Mutations in a nanobody designed against Nocardia acyl carrier protein

Target, acyl carrier protein from Nocardia: MMREDVTVLDKAREILILVLDVNDAEVGSHSSFRDDLKMDSLEKIEFIARAERSFGRTLDLYQVAEADTLAELVPLLRDAR

Starting nanobody (numbered sequentially, not by an antibody scheme): QVQLVESGGGLVQPRGSLRLSCAASGFTSSINKVSWYRQAPGKEREMVSTIRRKSGTANYSDSVKGRFTISRDNAKNTVYLHMNSLKPEDTAVYYCNALLSDSSPWGQGTQVTVSS

A model of the two together, with the target as the first chain:
């Protein structure tokens, strides 16, 4: 596990906790945002906006909107920096 | 088990204001978030606003952002939707929905009618 991926994962998890009121223990790398964490469409928009502020000015919104797990999302957030 | 009762709907003039209430009873401490939806005749139900119980993080659809405010009173187990600058296109039945770990109960709805 690369050190940068751990940092990206931790920051993304912190945003999820804020937006969704979930605990660290509830969020695995493969936890489904929609099915496991029950993220709705308004919460997804907010999550993306917070991720843009934290990781970079512009994310590929199509790819980020399709990501449903941290495992899918971390590479997208890493590359945007 | 959680039950939800909406109230506060009615007939209102354009640019008017209205406050909807979603009163929860039962095991209310298990509620993770409360959402307002609306359904106009002939249209699909759409999410309007949502609020998370612990953080109080609130989110809004683009159609209501800046005009509606969701808030909560945890002591009364009630979530409010403050609707300002109402438009005829806001006419709908408004429903509240609560998310629990293993269920998502709905209220019965309250009618909001904005006259032309």
């Amino acid at each position: 596990m690369m050190r940068e991926d751990v940092t990206v994962l931790d920051k993304a998890r912190e945003i999820l906790i804020l937006v969704l009121d979930v605990n660290d223990a509830e969020v695995g790398s493969h936890s489904s945002f929609r099915d496991d964490l029950k993220m709705d469409s308004l919460e997804k928009i907010e999550f993306i906006a917070r991720a843009e502020r934290s990781f970079g000015r512009t994310l590929d919104l199509y790819q980020v909107a399709e990501a449903d797990t941290l495992a899918e999302l971390v590479p997208l957030l890493r590359d945007a920096r | 088990q959680v039950q939800l009762v909406e109230s506060g709907g009615g007939l209102v003039q354009p640019r008017g204001s209205l406050r909807l209430s979603c009163a929860a009873s039962g095991f209310t401490s298990s509620i993770n978030k409360v959402s307002w939806y609306r359904q106009a005749p002939g249209k699909e139900r759409e999410m309007v606003s949502t609020i998370r119980r612990k953080s109080g993080t609130a989110n809004y659809s683009d159609s209501v952002k800046g005009r509606f405010t969701i808030s909560r009173d945890n002591a009364k187990n009630t979530v409010y939707l403050h609707m300002n600058s109402l438009k005829p296109e806001d006419t709908a039945v408004y429903y509240c929905n609560a998310l629990l770990s293993d269920s998502s109960p709905w209220g019965q709805g309250t009618q909001v009618t904005v006259s032309s």

All structures and effects on binding were computed in silico rather than measured.

1. The first step introduced R52D/R53N/S55Y into the binder's CDR2. Arg52 had formed a salt bridge with target Glu43 and contacted target Leu20 and Asp21. Ser55 had hydrogen-bonded to that aspartate, which Arg53 only grazed. The mutations were predicted to render the binder far less potent, and were dropped. No reliable pose emerged, plausibly because Asp52 faced an acidic surface with like charge, although its effect was not isolated.

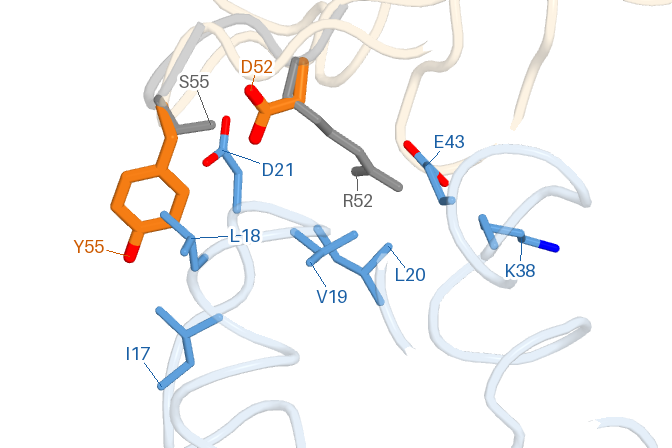
R52D/S55Y near target Leu20, Asp21 and Glu43, with old side chains gray, new ones orange and target residues blue. In every panel, a dashed line is a polar contact in that particular model; the discussion ignores those that don't recur across predictions.

2. T50N/S101K replaced Thr50, which brushed target Asp40, Leu42 and Glu43, and CDR3 Ser101, which had no steady contact. The bottom line was improved predicted binding, and the variant became the parent sequence. Asn50 hydrogen-bonded to target Asp40, while Lys101 found no lasting partner. The longer amide probably reached the carboxylate better, though the lysine's charge may also have helped.

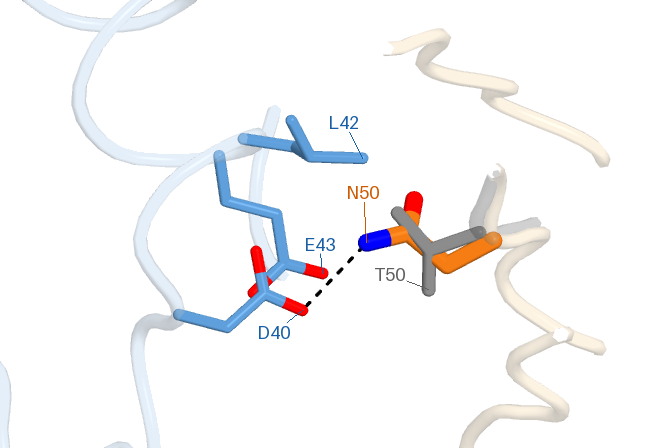
T50N beside target Asp40, Leu42 and Glu43.

3. K33F/S55K changed CDR1 Lys33, which formed salt bridges with target Asp40 and Glu43 and bonded to the target Lys38 backbone, and Ser55, a partner of target Asp21. This binder was predicted to underperform the parent sequence severely and was discarded. Its pose was uncertain, perhaps because phenylalanine could supply none of the lysine's polar bonds.

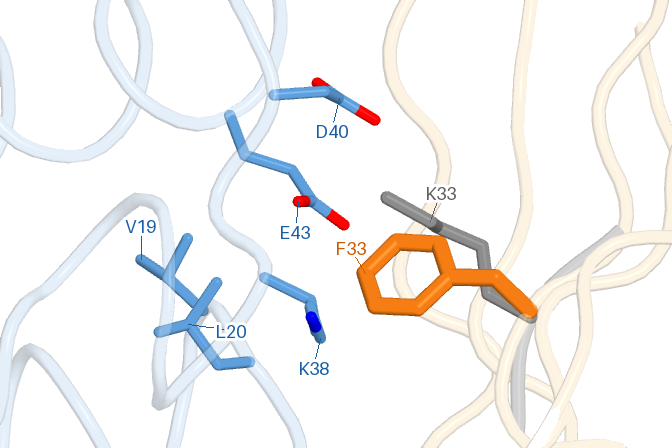
K33F near target Lys38, Asp40 and Glu43.

4. K33R/L99I altered the same salt-bridging lysine and CDR3 Leu99, which rested against target Lys38. The pair rendered the modelled binder much less potent and was not retained. With no dependable pose, the contacts did not explain why two conservative mutations cost so much.

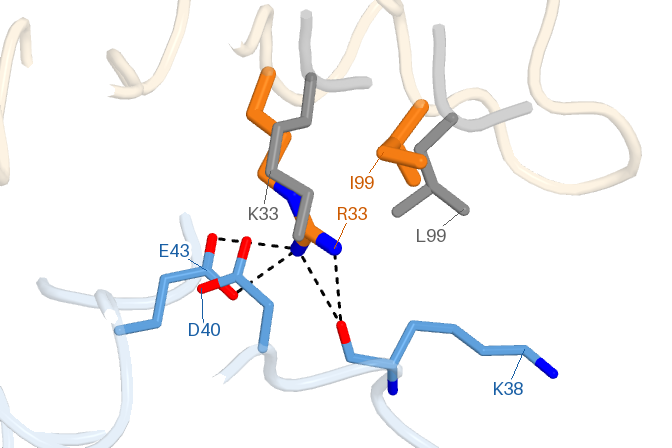
K33R/L99I with target Lys38, Asp40 and Glu43.

5. K33R/N50T exchanged two residues that bonded to target Asp40. The computed result was far poorer binding, and the parent sequence stood. The binder could not be placed with confidence. Loss of the Asn50 hydrogen bond may have contributed, but could not be separated from the effect of Arg33.

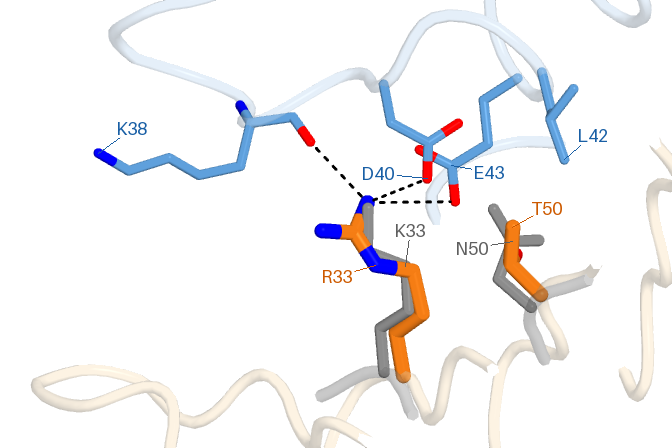
K33R/N50T near target Lys38, Asp40, Leu42 and Glu43.

6. K54P/S55K replaced two CDR2 residues whose backbones hydrogen-bonded to target Asp21, as did the Ser55 side chain. The variant was predicted to outbind the parent sequence and replaced it. Pro54 scarcely touched target Asp21, but Lys55 kept its backbone bond and packed against that residue, and Gly56 added a backbone bond to it. Arg52 gained bonds to the backbone of target Leu37 and Lys38, whereas Lys33 stopped packing against target Glu43 and Thr57 lost its bond to the target Leu18 backbone. Proline may have stiffened the loop favorably, with Lys55 preserving its positive charge.

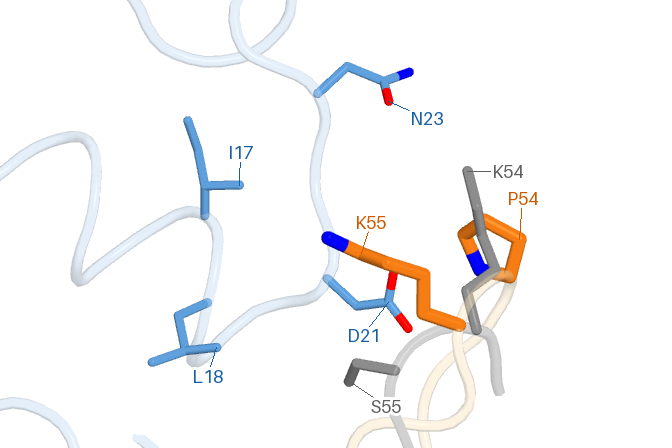
K54P/S55K beside target Leu18, Asp21 and Asn23.

7. N50H/P54K changed Asn50, hydrogen-bonded to target Asp40, and Pro54, at the edge of target Asp21. The mutations rendered the binder far less potent in the prediction and were rejected. Yet His50 bonded to target Asp40 and Glu43, and Lys54 to target Asp21 and Asn23, while Arg52 lost its bond to the target Leu37 backbone. These contacts, mostly gains, did not account for so large a decline.

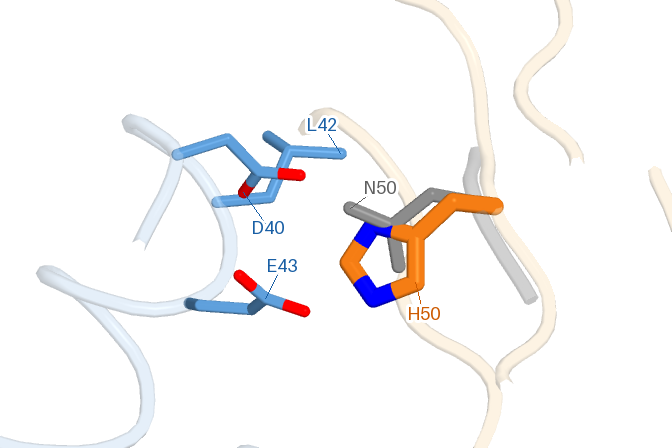
N50H beside target Asp40, Leu42 and Glu43.

8. R52K/P54I/G56N altered Arg52, which engaged Glu43 and both contacted loops of the target, along with Pro54 and Gly56 beside target Asp21. The outcome was much poorer predicted binding, and none was kept. No trustworthy pose was found. Lysine retained the charge but probably could not reproduce the spread of hydrogen bonds made by arginine's guanidinium group, and the other mutations may have reshaped the loop.

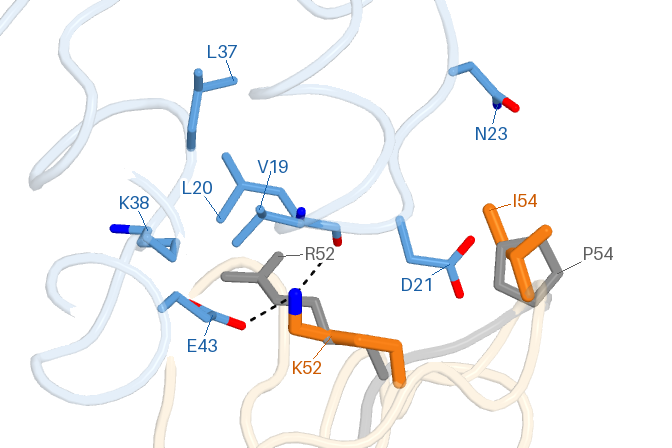
R52K/P54I near target Asp21, Leu37, Lys38 and Glu43.

9. S35N/R52K/G56I combined the same Arg52 mutation with changes to Ser35, which grazed target Asp40, and Gly56, whose backbone bonded to target Asp21. This binder fell far short of the parent sequence in predicted binding and was set aside. Its pose was unresolved. Besides the missing guanidinium, a branched residue at position 56 may have hindered a turn that glycine allowed.

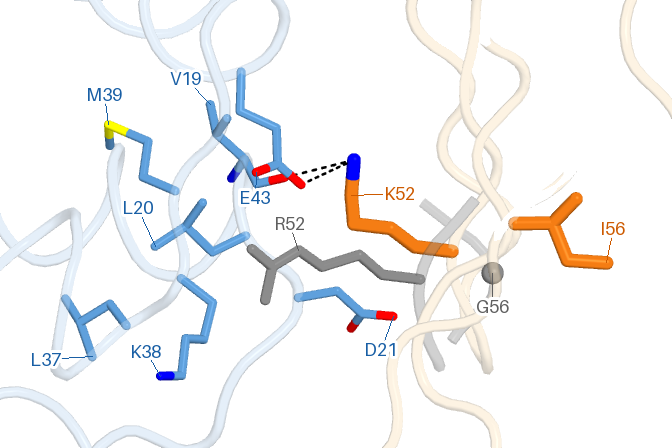
R52K/G56I near target Leu20, Asp21, Lys38 and Glu43.

10. R53K/L99Y replaced Arg53, in marginal contact with target Asp21, and Leu99, which lay against target Lys38. The pair was predicted to render the binder less potent and was not adopted. Lys53 remained peripheral, and Tyr99 only skimmed target Lys38, suggesting that the ring fitted against that residue less well than leucine had.

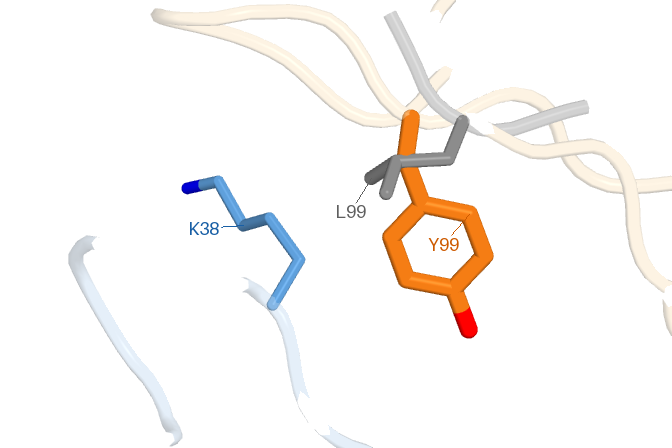
L99Y beside target Lys38.

11. N32K/K33R/T57S changed Asn32, which had no stable contact, Lys33, paired with target Asp40 and Glu43, and Thr57, which brushed target Leu18, Val19 and Asp21. The net result was improved predicted binding, and all three entered the parent sequence. Arg33 kept the lysine's bonds and added packing against target Asp40, Ser57 hydrogen-bonded to the target Leu18 backbone, and Lys32 made no steady contact. Because K33R had also appeared in steps 4 and 5, any benefit from it probably depended on the accompanying residues, here including both Asn50 and Leu99.

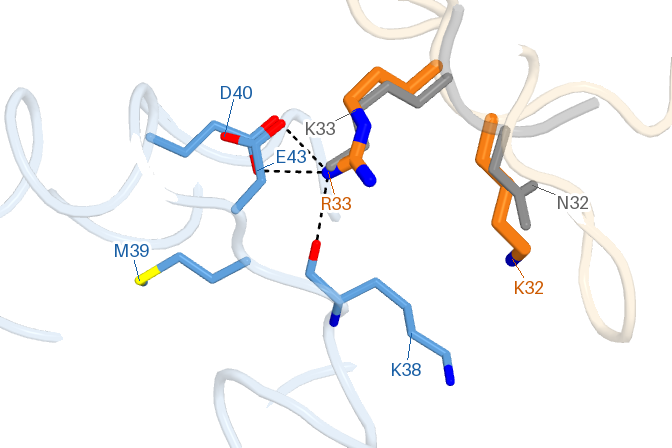
N32K/K33R with target Lys38, Asp40 and Glu43.

12. V34M/K55S replaced CDR1 Val34, which had no persistent contact, and Lys55, which packed against target Asp21 and bonded to it through the backbone. The variant was expected to underperform the parent sequence by a wide margin and was dropped. Ser55 kept the backbone bond and traded packing for a side-chain hydrogen bond, Pro54 now leaned on target Asp21, and Met34 gained no partner. The contacts gave no clear explanation, though lost positive charge or crowding within the nanobody by methionine was possible.

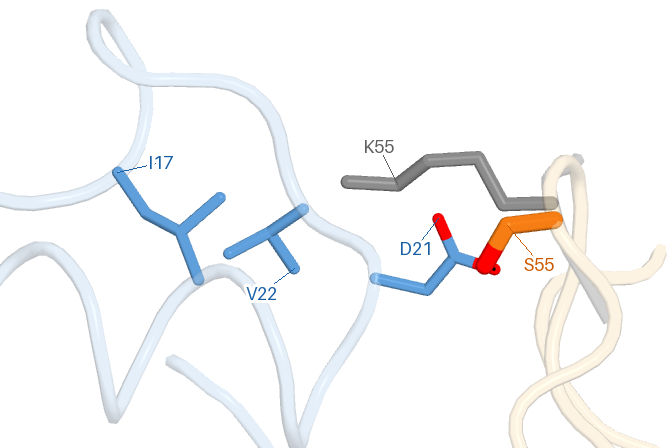
K55S beside target Ile17, Asp21 and Val22.

13. N50T/R53I/K55S altered Asn50, bonded to target Asp40, and Arg53 and Lys55, respectively in loose and close contact with target Asp21. The mutations left the modelled binder far less potent and were discarded. No reliable pose remained, possibly because a hydrogen bond and two positive charges were removed opposite an acidic surface.

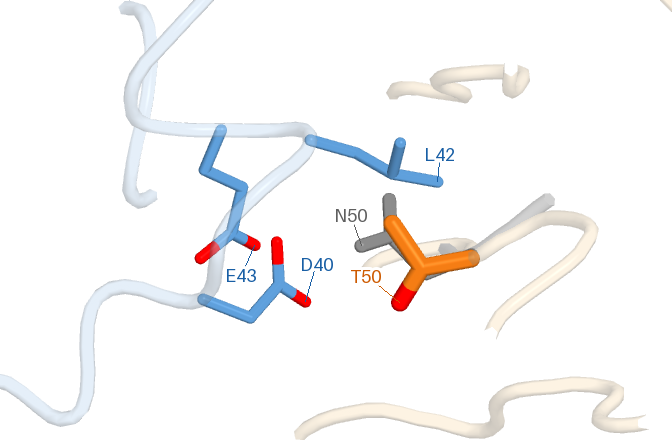
N50T near target Asp40, Leu42 and Glu43.

14. R52E/S57R replaced Arg52, which held target Glu43 and the backbone of target Leu20, Leu37 and Lys38, and Ser57, bonded to target Leu18. The bottom line was far poorer computed binding, so the parent sequence was retained. The binder's placement was uncertain. Glu52 was probably repelled by target Glu43 and Asp21, and Arg57 may have been too bulky.

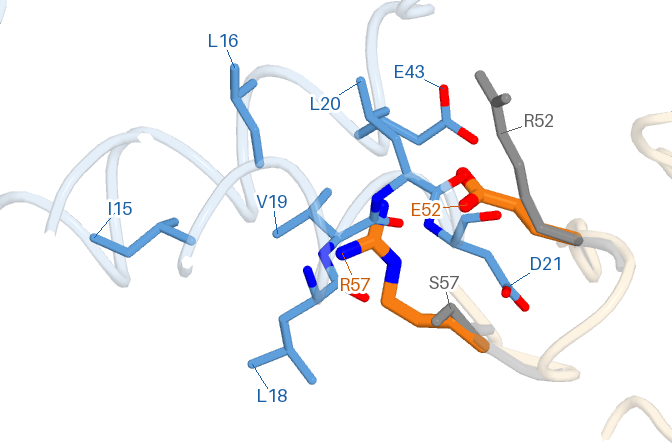
R52E/S57R near target Leu18, Leu20, Asp21 and Glu43.

15. R52Y/L99I changed the same extensively bonded arginine and the leucine adjoining target Lys38. This binder was predicted to trail far behind the parent sequence and was rejected. It had no convincing pose. Tyrosine could not form the salt bridge, a likely cause, although isoleucine may also have packed poorly.

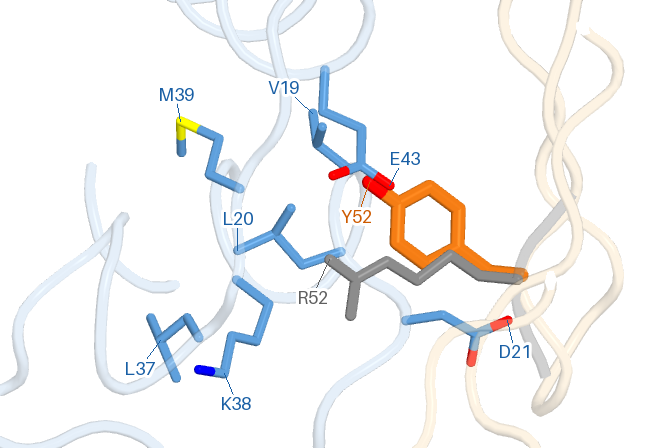
R52Y near target Leu20, Asp21, Leu37 and Glu43.

16. R33D/P54K/N59Y replaced Arg33, salt-bridged to target Asp40 and Glu43, Pro54, which grazed target Asp21, and Asn59, which packed against target Leu42. The mutations were predicted to render the binder much less potent and were not kept. No pose was well defined. Repulsion between Asp33 and the two target carboxylates was a plausible reason, but was not tested alone.

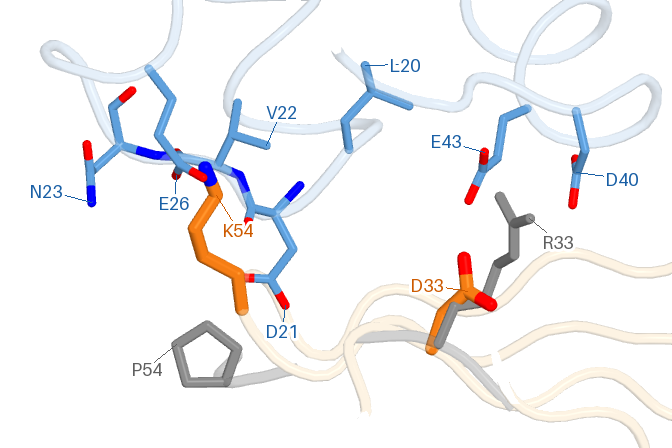
R33D/P54K near target Asp21, Asp40 and Glu43.

The best design arose in step 11 and carried N32K/K33R/T50N/K54P/S55K/T57S/S101K. It had a confidently modelled interface and was predicted to bind far better than the starting nanobody.

Final sequence: QVQLVESGGGLVQPRGSLRLSCAASGFTSSIKRVSWYRQAPGKEREMVSNIRRPKGSANYSDSVKGRFTISRDNAKNTVYLHMNSLKPEDTAVYYCNALLKDSSPWGQGTQVTVSS

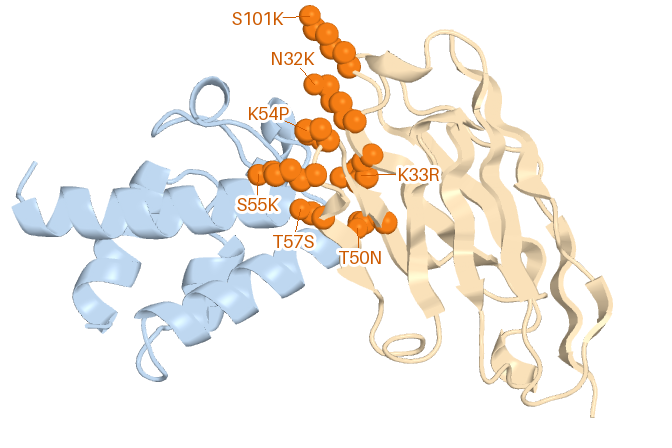
The final complex, with the target pale blue, the binder pale orange and side chains differing from the start as orange spheres.

Overall, the predictions favored positive charges and hydrogen-bond donors facing target Asp21, Asp40 and Glu43. The interface centered on binder Arg52, which joined a salt bridge to several bonds with the target backbone, and on a basic residue at position 33, supported by Asn50 at target Asp40. Around target Asp21 and Leu18, the preferred CDR2 loop carried Pro54, Lys55, Gly56 and Ser57. Packing came from framework Met47 against target Asp40 and Leu42, Asn59 against target Leu42, and Leu99 against target Lys38.

The predictions disfavored every variant that replaced Arg52, Asn50, Gly56 or Leu99, reverted Pro54 or Lys55, or placed an acidic or aromatic residue at position 33. Because mutations always came in groups, these preferences for individual positions remained inferences.